Student: The target is a Bacillus phage portal protein: MQVYKYDENYIYEFPVVLEDDSPLPDHCTTIPPSDGLYIPKFNTKTKKWVESASEEYIDSLKPLDPEPSETEKLKKVVSDVIYQLMMEGVL

The starting minibinder is: SKREELKRGLKEAIRKHPEFAGITVESFEEYINENPKNALEAYQFLVEIFYLFAKYGSPRERVEGRRARIRLSKIFDRFMERQKALQ

A model of the two together, with the target as the first chain:
Amino acid sequence: MQVYKYDENYIYEFPVVLEDDSPLPDHCTTIPPSDGLYIPKFNTKTKKWVESASEEYIDSLKPLDPEPSETEKLKKVVSDVIYQLMMEGVL
Amino acid sequence: SKREELKRGLKEAIRKHPEFAGITVESFEEYINENPKNALEAYQFLVEIFYLFAKYGSPRERVEGRRARIRLSKIFDRFMERQKALQ
């Protein structure tokens, strides 16, 4: 089964794969975060993930904001860092 | 610095699983469907990579890393449902 971990401020961290029938760990939910959130925050009362990024934060990122093409942006982010490591002789 | 922590974490993750370094968010679903025995480890590798960006990356890299982990988790949920239905 898959659960979704959040930190002490209820901000999404990462998914965790557990054995079936595992007890739900502290600071985890079975409810997956929605697509498109910049900083997903879990509301334990409503059992929903909500946006916690400010409009100013989102506006500062606007040139990189087309939601349907996020896969190409993720490729670029990873590739740029890996490329820098190769150019610096680390890898 | 955060950039140095990011580089160190990426280097260590890639050293442990160099075979997964070529997998992207775009190719992930195809990879795990073709390599079901490796699917969990490949998933955990990519989650670790994008979590390092969430911890140590630039503001844009942190957002993209978070979104990648969400996208990957949805793909992995579909994969797990498909594997269960094949049993």

Every structure and binding outcome here is computed, and none is measured.

Binder K74 forms a salt bridge with target D35, and binder D77 hydrogen-bonds to target Q2 and Y4. How do you rate K74R/D77N?

Tutor: Very harmful, by prediction. No reliable bound arrangement emerges. Either substitution could disturb these polar contacts on the binder's helix 4.

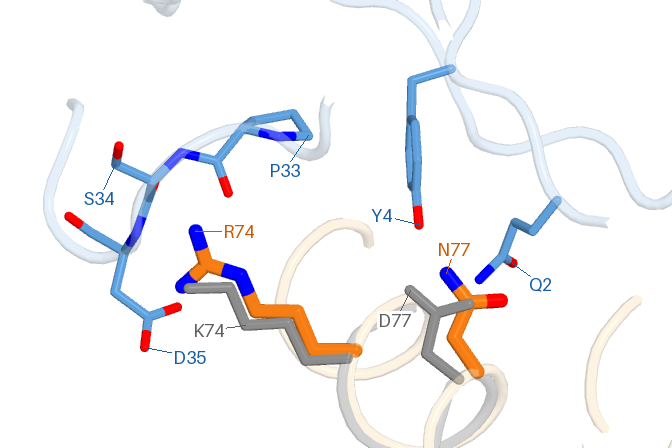
K74R/D77N is overlaid on the earlier pose near target Q2, Y4 and D35, with old side chains gray, new ones orange and target residues blue. Dashes in these pictures mark polar contacts in a single prediction; the discussion ignores those that don't recur across predictions.

Student: Binder K7, in helix 1, has no steady target contact. Does K7H improve binding?

Tutor: No, predicted binding is neither better nor worse. Histidine only grazes target V77, V81 and Q84, and a new contact between binder I14 and target I82 brings no evident benefit.

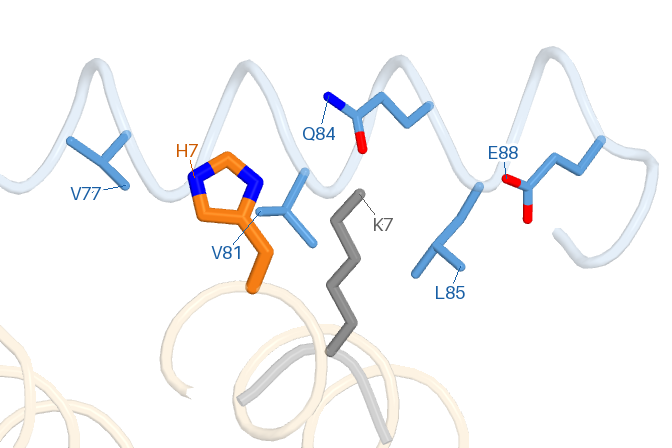
K7H is shown beside target V77, V81 and Q84.

Student: Binder E64, in helix 4, rests against target L74. Is binding worse or better with E64M/D77Q, which also changes the partner of target Q2 and Y4?

Tutor: Worse, in the model. The binder sits differently, with its M64 against target L85 and V90 and its Q77 against target F14 and V16. Neither substitution can be blamed separately.

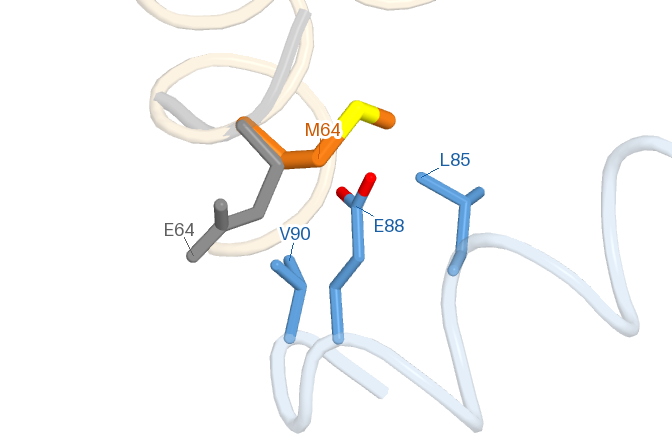
E64M appears near target L85 and V90, with the old binder overlaid on the new pose.

Student: I need a binder at least as good as the running best. Does D77E/M80H clear that bar, given that both old residues touch target Q2?

Tutor: No, it is predicted to fall short. Glutamate only brushes target Q2, and histidine hardly reaches target M1 and D20. Losing the hydrogen bonds and methionine packing without compensation may explain it.

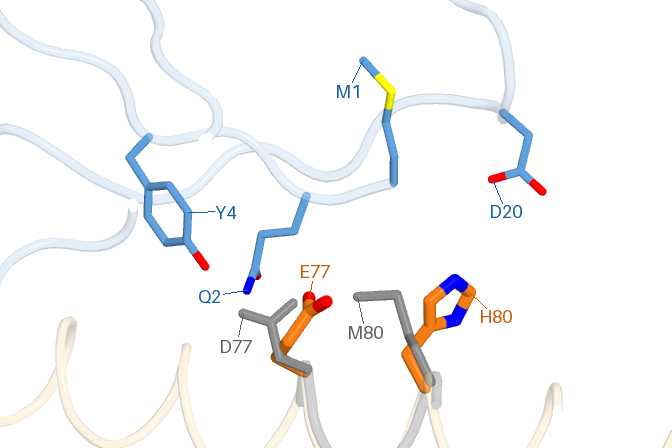
D77E/M80H is shown with target M1, Q2, Y4 and D20.

Student: Binder E26, in helix 2, pairs with target K75, and binder V47, in helix 3, lies against target P15. Might E26L/V47N make a weaker binder?

Tutor: Yes, it is predicted to be much weaker, with no dependable pose. The cause could be the lost salt bridge, a polar asparagine against the proline ring, or both.

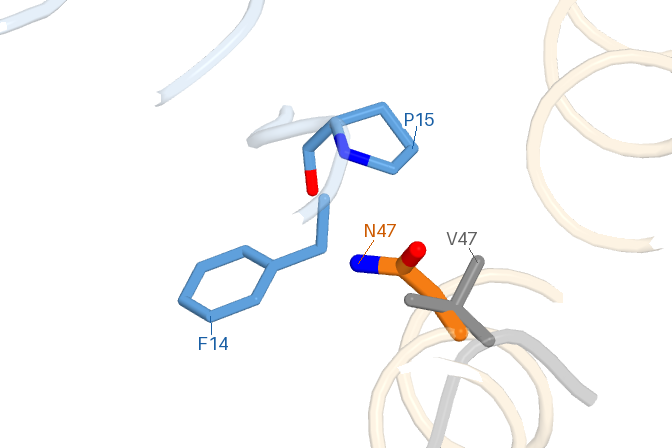
V47N is overlaid on the earlier pose beside target F14 and P15.

Student: In helix 4, binder R60 touches target L61 and L64, bonds to the latter's backbone and pairs with target E70. Binder V63 meets target Y38, Y57 and L61. Does R60I/V63W retain less affinity than the running best?

Tutor: No, predicted affinity is about the same. Isoleucine skims target L61, while tryptophan lies against target Y38 and L61. Binder R67 stops packing against that tyrosine, but this region seems tolerant.

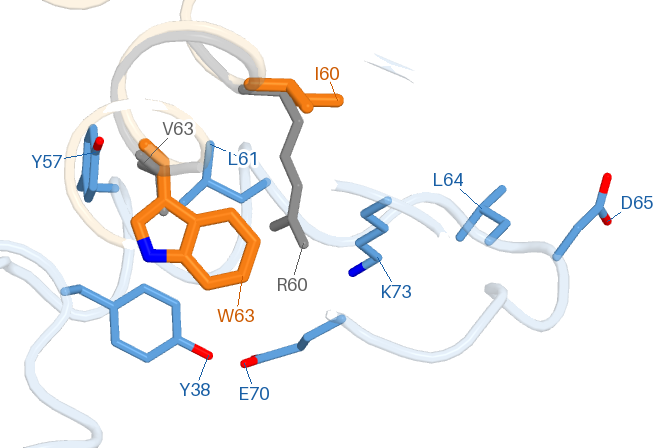
R60I/V63W is shown among target Y38, Y57, L61 and E70.

Student: Binder I70, in helix 4, nestles against target Y12 and P33. How do you rate I70A?

Tutor: Very harmful, the prediction suggests, leaving no credible pose. Alanine is probably too small to fill the hydrophobic space between those rings.

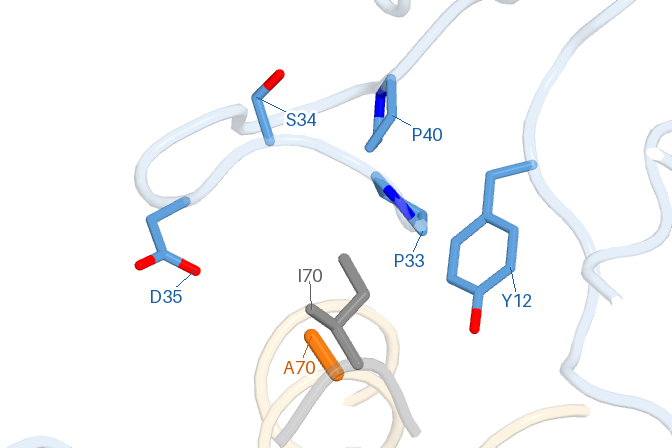
I70A is shown beside target Y12 and P33.

Student: Back at binder E64, beside target L74, is E64H an improvement?

Tutor: No, modelled binding is about level. Histidine keeps that contact and hydrogen-bonds to target E70. Changes elsewhere may cancel out: for example, binder K84 gains a salt bridge to target D20, while binder M80 leaves target Q2.

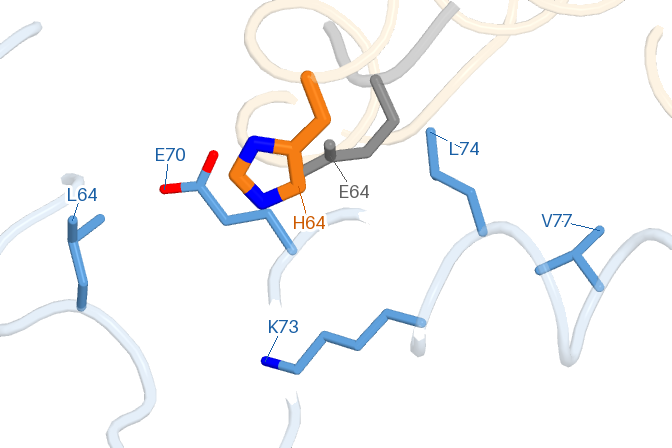
E64H is shown with target E70 and L74.

Student: Binder E26 and R60 form salt bridges with target K75 and E70, respectively. Is binding worse or better with E26D/R60E?

Tutor: Worse, by prediction. Aspartate preserves its bridge, but binder E60 only grazes target L61 and K73. Repulsion from target E70 is plausible, though the pairing leaves the cause uncertain.

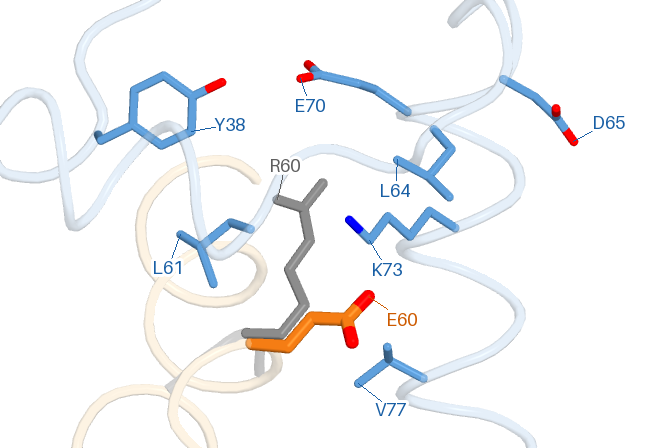
R60E is shown near target L61, E70 and K73.

Student: R60V also removes the arginine that reaches target L61, L64 and E70. Is it at least as good as the running best?

Tutor: Yes, it is predicted to match it, although valine merely brushes target L61. The arginine's contacts appear dispensable, so their loss alone is unlikely to explain the previous design.

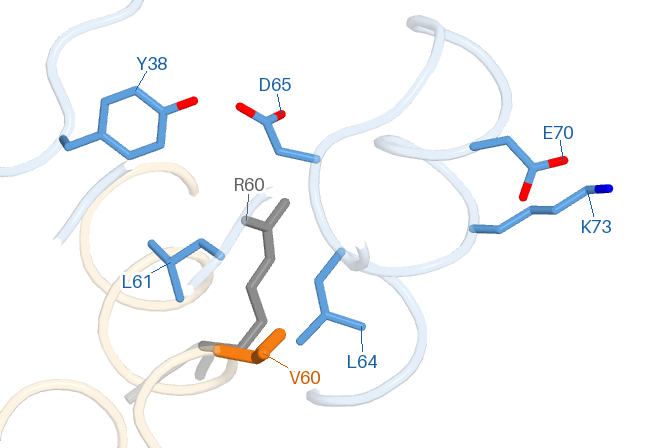
R60V is shown near target L61, L64 and E70.

Student: Binder K11, in helix 1, touches target L91, and binder D77 still bonds to target Q2 and Y4. Could you tell me whether K11L/D77A weakens binding?

Tutor: It is predicted to strengthen it, and this design replaces the start as the running best. Leucine settles against target L85, while alanine scarcely reaches target Q2 and binder R66 leaves target P40. Hydrophobic packing may help, as may sparing an aspartate the cost of shedding water, but neither substitution is isolated.

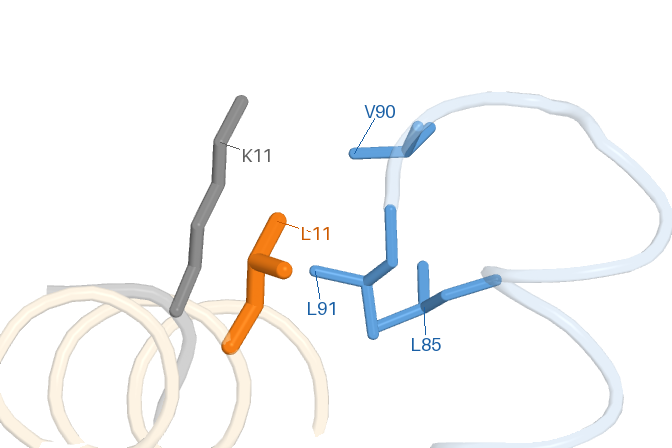
K11L is shown with target L85, V90 and L91.

Student: With K11L/D77A carried forward, binder R66 hydrogen-bonds to the backbone of target Y38. Binder S73, also in helix 4, touches target P15 and has a backbone hydrogen bond with target Q2. Does R66K/S73F retain less affinity?

Tutor: Yes, far less in the model, which finds no trustworthy pose. Lysine may not reach the backbone, or phenylalanine may crowd the serine's niche.

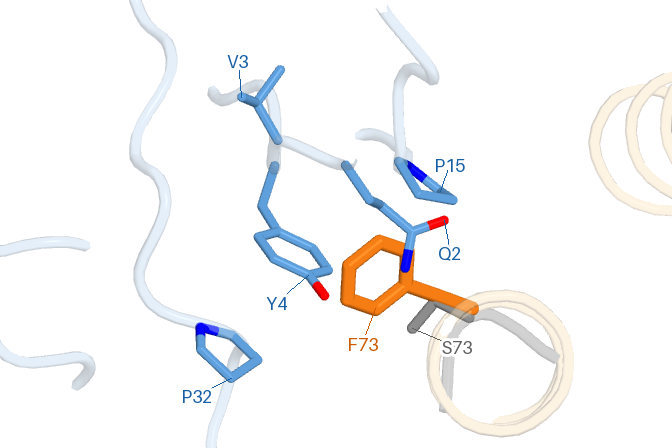
S73F is overlaid on the earlier pose near target Q2, Y4 and P15.

Student: Binder S73 sits by target Q2 and P15, and binder A77 just reaches that glutamine. How do you rate S73E/A77T?

Tutor: Very harmful, as computed, again without a reliable pose. Both larger replacements for serine fare badly, suggesting limited room, though each comes with another substitution.

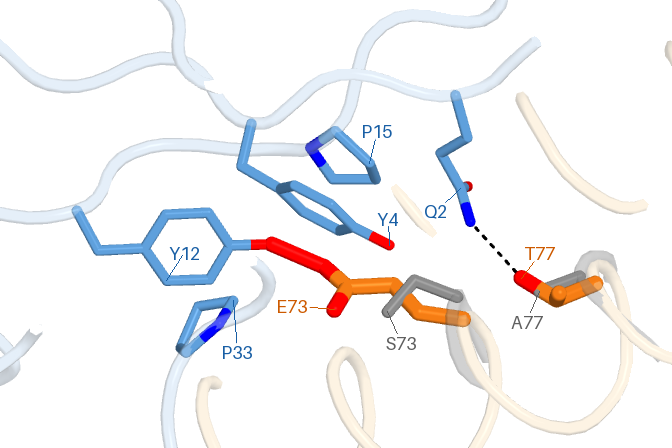
S73E/A77T is shown with target Q2, Y4 and P15.

Student: Binder Y51, in helix 3, hydrogen-bonds to target E13 and leans on target F14, while binder R66 holds the backbone of target Y38. Does Y51Q/R66K improve binding?

Tutor: No, a large regression is predicted, with no convincing placement. Lost aromatic packing could be responsible, but R66K appears in both this design and the S73F one and could account for both results.

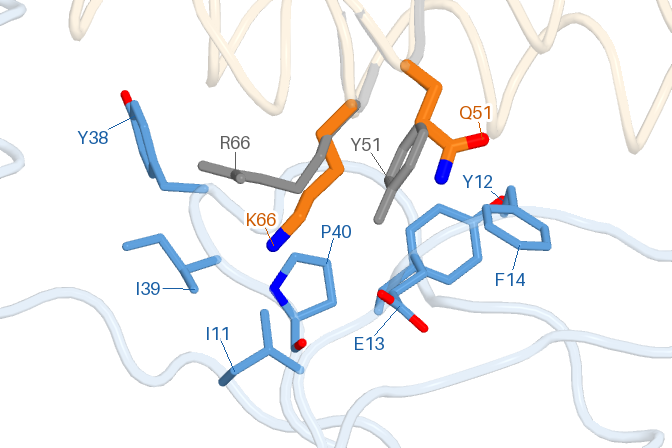
Y51Q/R66K is overlaid on the earlier pose near target E13, F14 and Y38.

Student: Binder R60 still meets target L61, L64 and E70. Is binding worse or better with R60W?

Tutor: Neither, as predicted binding is essentially unchanged. Tryptophan rests against target L61 and E70 without the salt bridge, consistent with this position accepting hydrophobic side chains of different sizes.

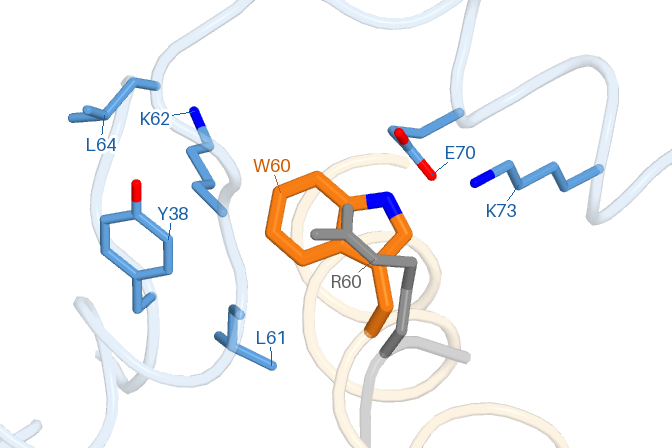
R60W is shown beside target L61, L64 and E70.

Student: Binder R15, in helix 1, grazes target V90, and binder R69, in helix 4, hydrogen-bonds to the backbone of target E13. Does R15A/R69K clear the bar of the running best?

Tutor: Yes, it is expected to match it, though it isn't carried forward. Alanine lightly touches target L85 and V90. Lysine keeps the backbone bond and adds contact with target F14, perhaps offsetting the hydrogen bond lost between binder Y51 and target E13.

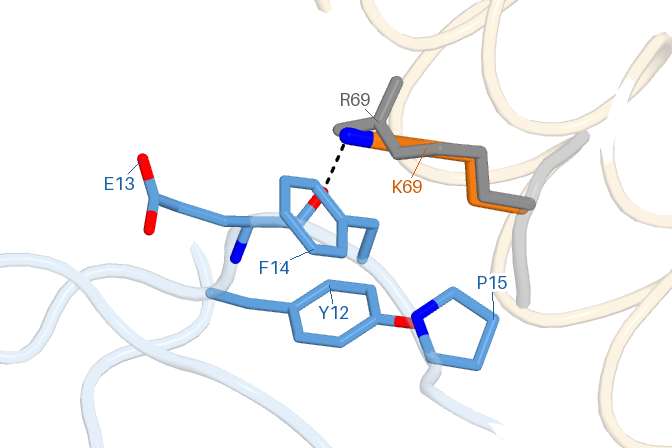
R69K is shown with target Y12, E13, F14 and P15.

Student: Might R69M, which replaces that same partner of the target's E13 backbone, make a weaker binder?

Tutor: No, a far stronger one by prediction, and it becomes the running best. Methionine gives up the hydrogen bond and lies against target Y12, F14 and P15. Its flexible, nonpolar side chain probably suits those rings better than a charged one does. Binder R66 also gains contact with target Y12, and binder R67 bonds to the backbone of target L37.

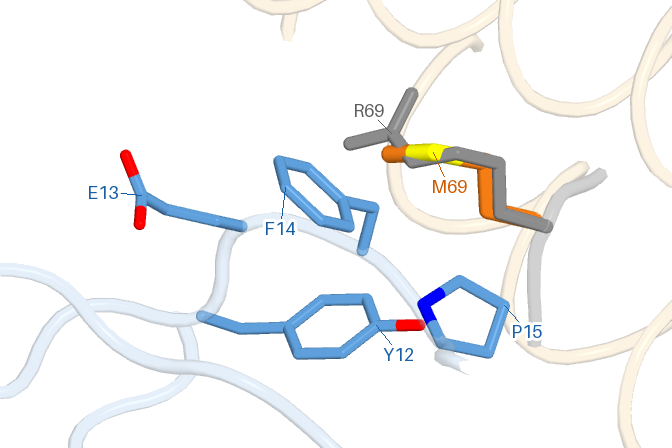
R69M is shown with target Y12, E13, F14 and P15.

Student: Which design is best overall?

Tutor: K11L/R69M/D77A, predicted to bind far better than the start, with a confidently modelled interface: SKREELKRGLLEAIRKHPEFAGITVESFEEYINENPKNALEAYQFLVEIFYLFAKYGSPRERVEGRRAMIRLSKIFARFMERQKALQ

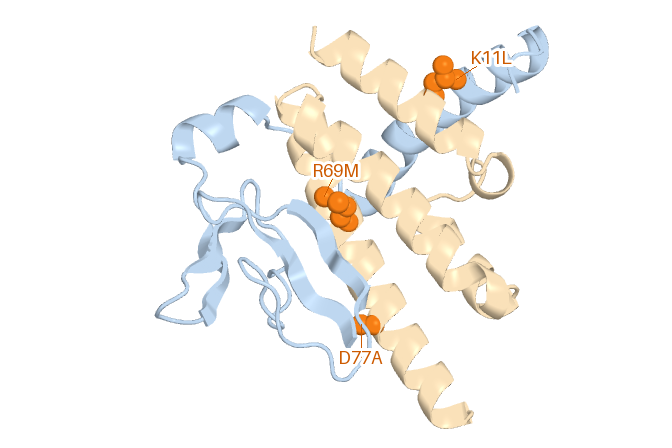
The whole complex shows the target in pale blue and the binder in pale orange, with K11L/R69M/D77A as orange spheres.

Student: What does this target want from a binder?

Tutor: The predictions favor hydrophobic packing around target Y12, F14, P15 and P33. Single substitutions give the clearest evidence, supporting methionine at binder position 69 and isoleucine over alanine at 70. Binder Y43, V47 and Y51 extend that surface, while binder L11, I14 and F53 meet nonpolar residues on the target's last helix.

Paired substitutions more tentatively support binder L11 with A77, a small residue at 73, R66 for the target's Y38 backbone and K74 for target D35. Binder positions 7, 15, 60, 63 and 64 tolerate some variation. The predictions argue against shrinking binder I70 and, less certainly, against bulk at 73, polar amides at 47 or 51, and negative charge at 60.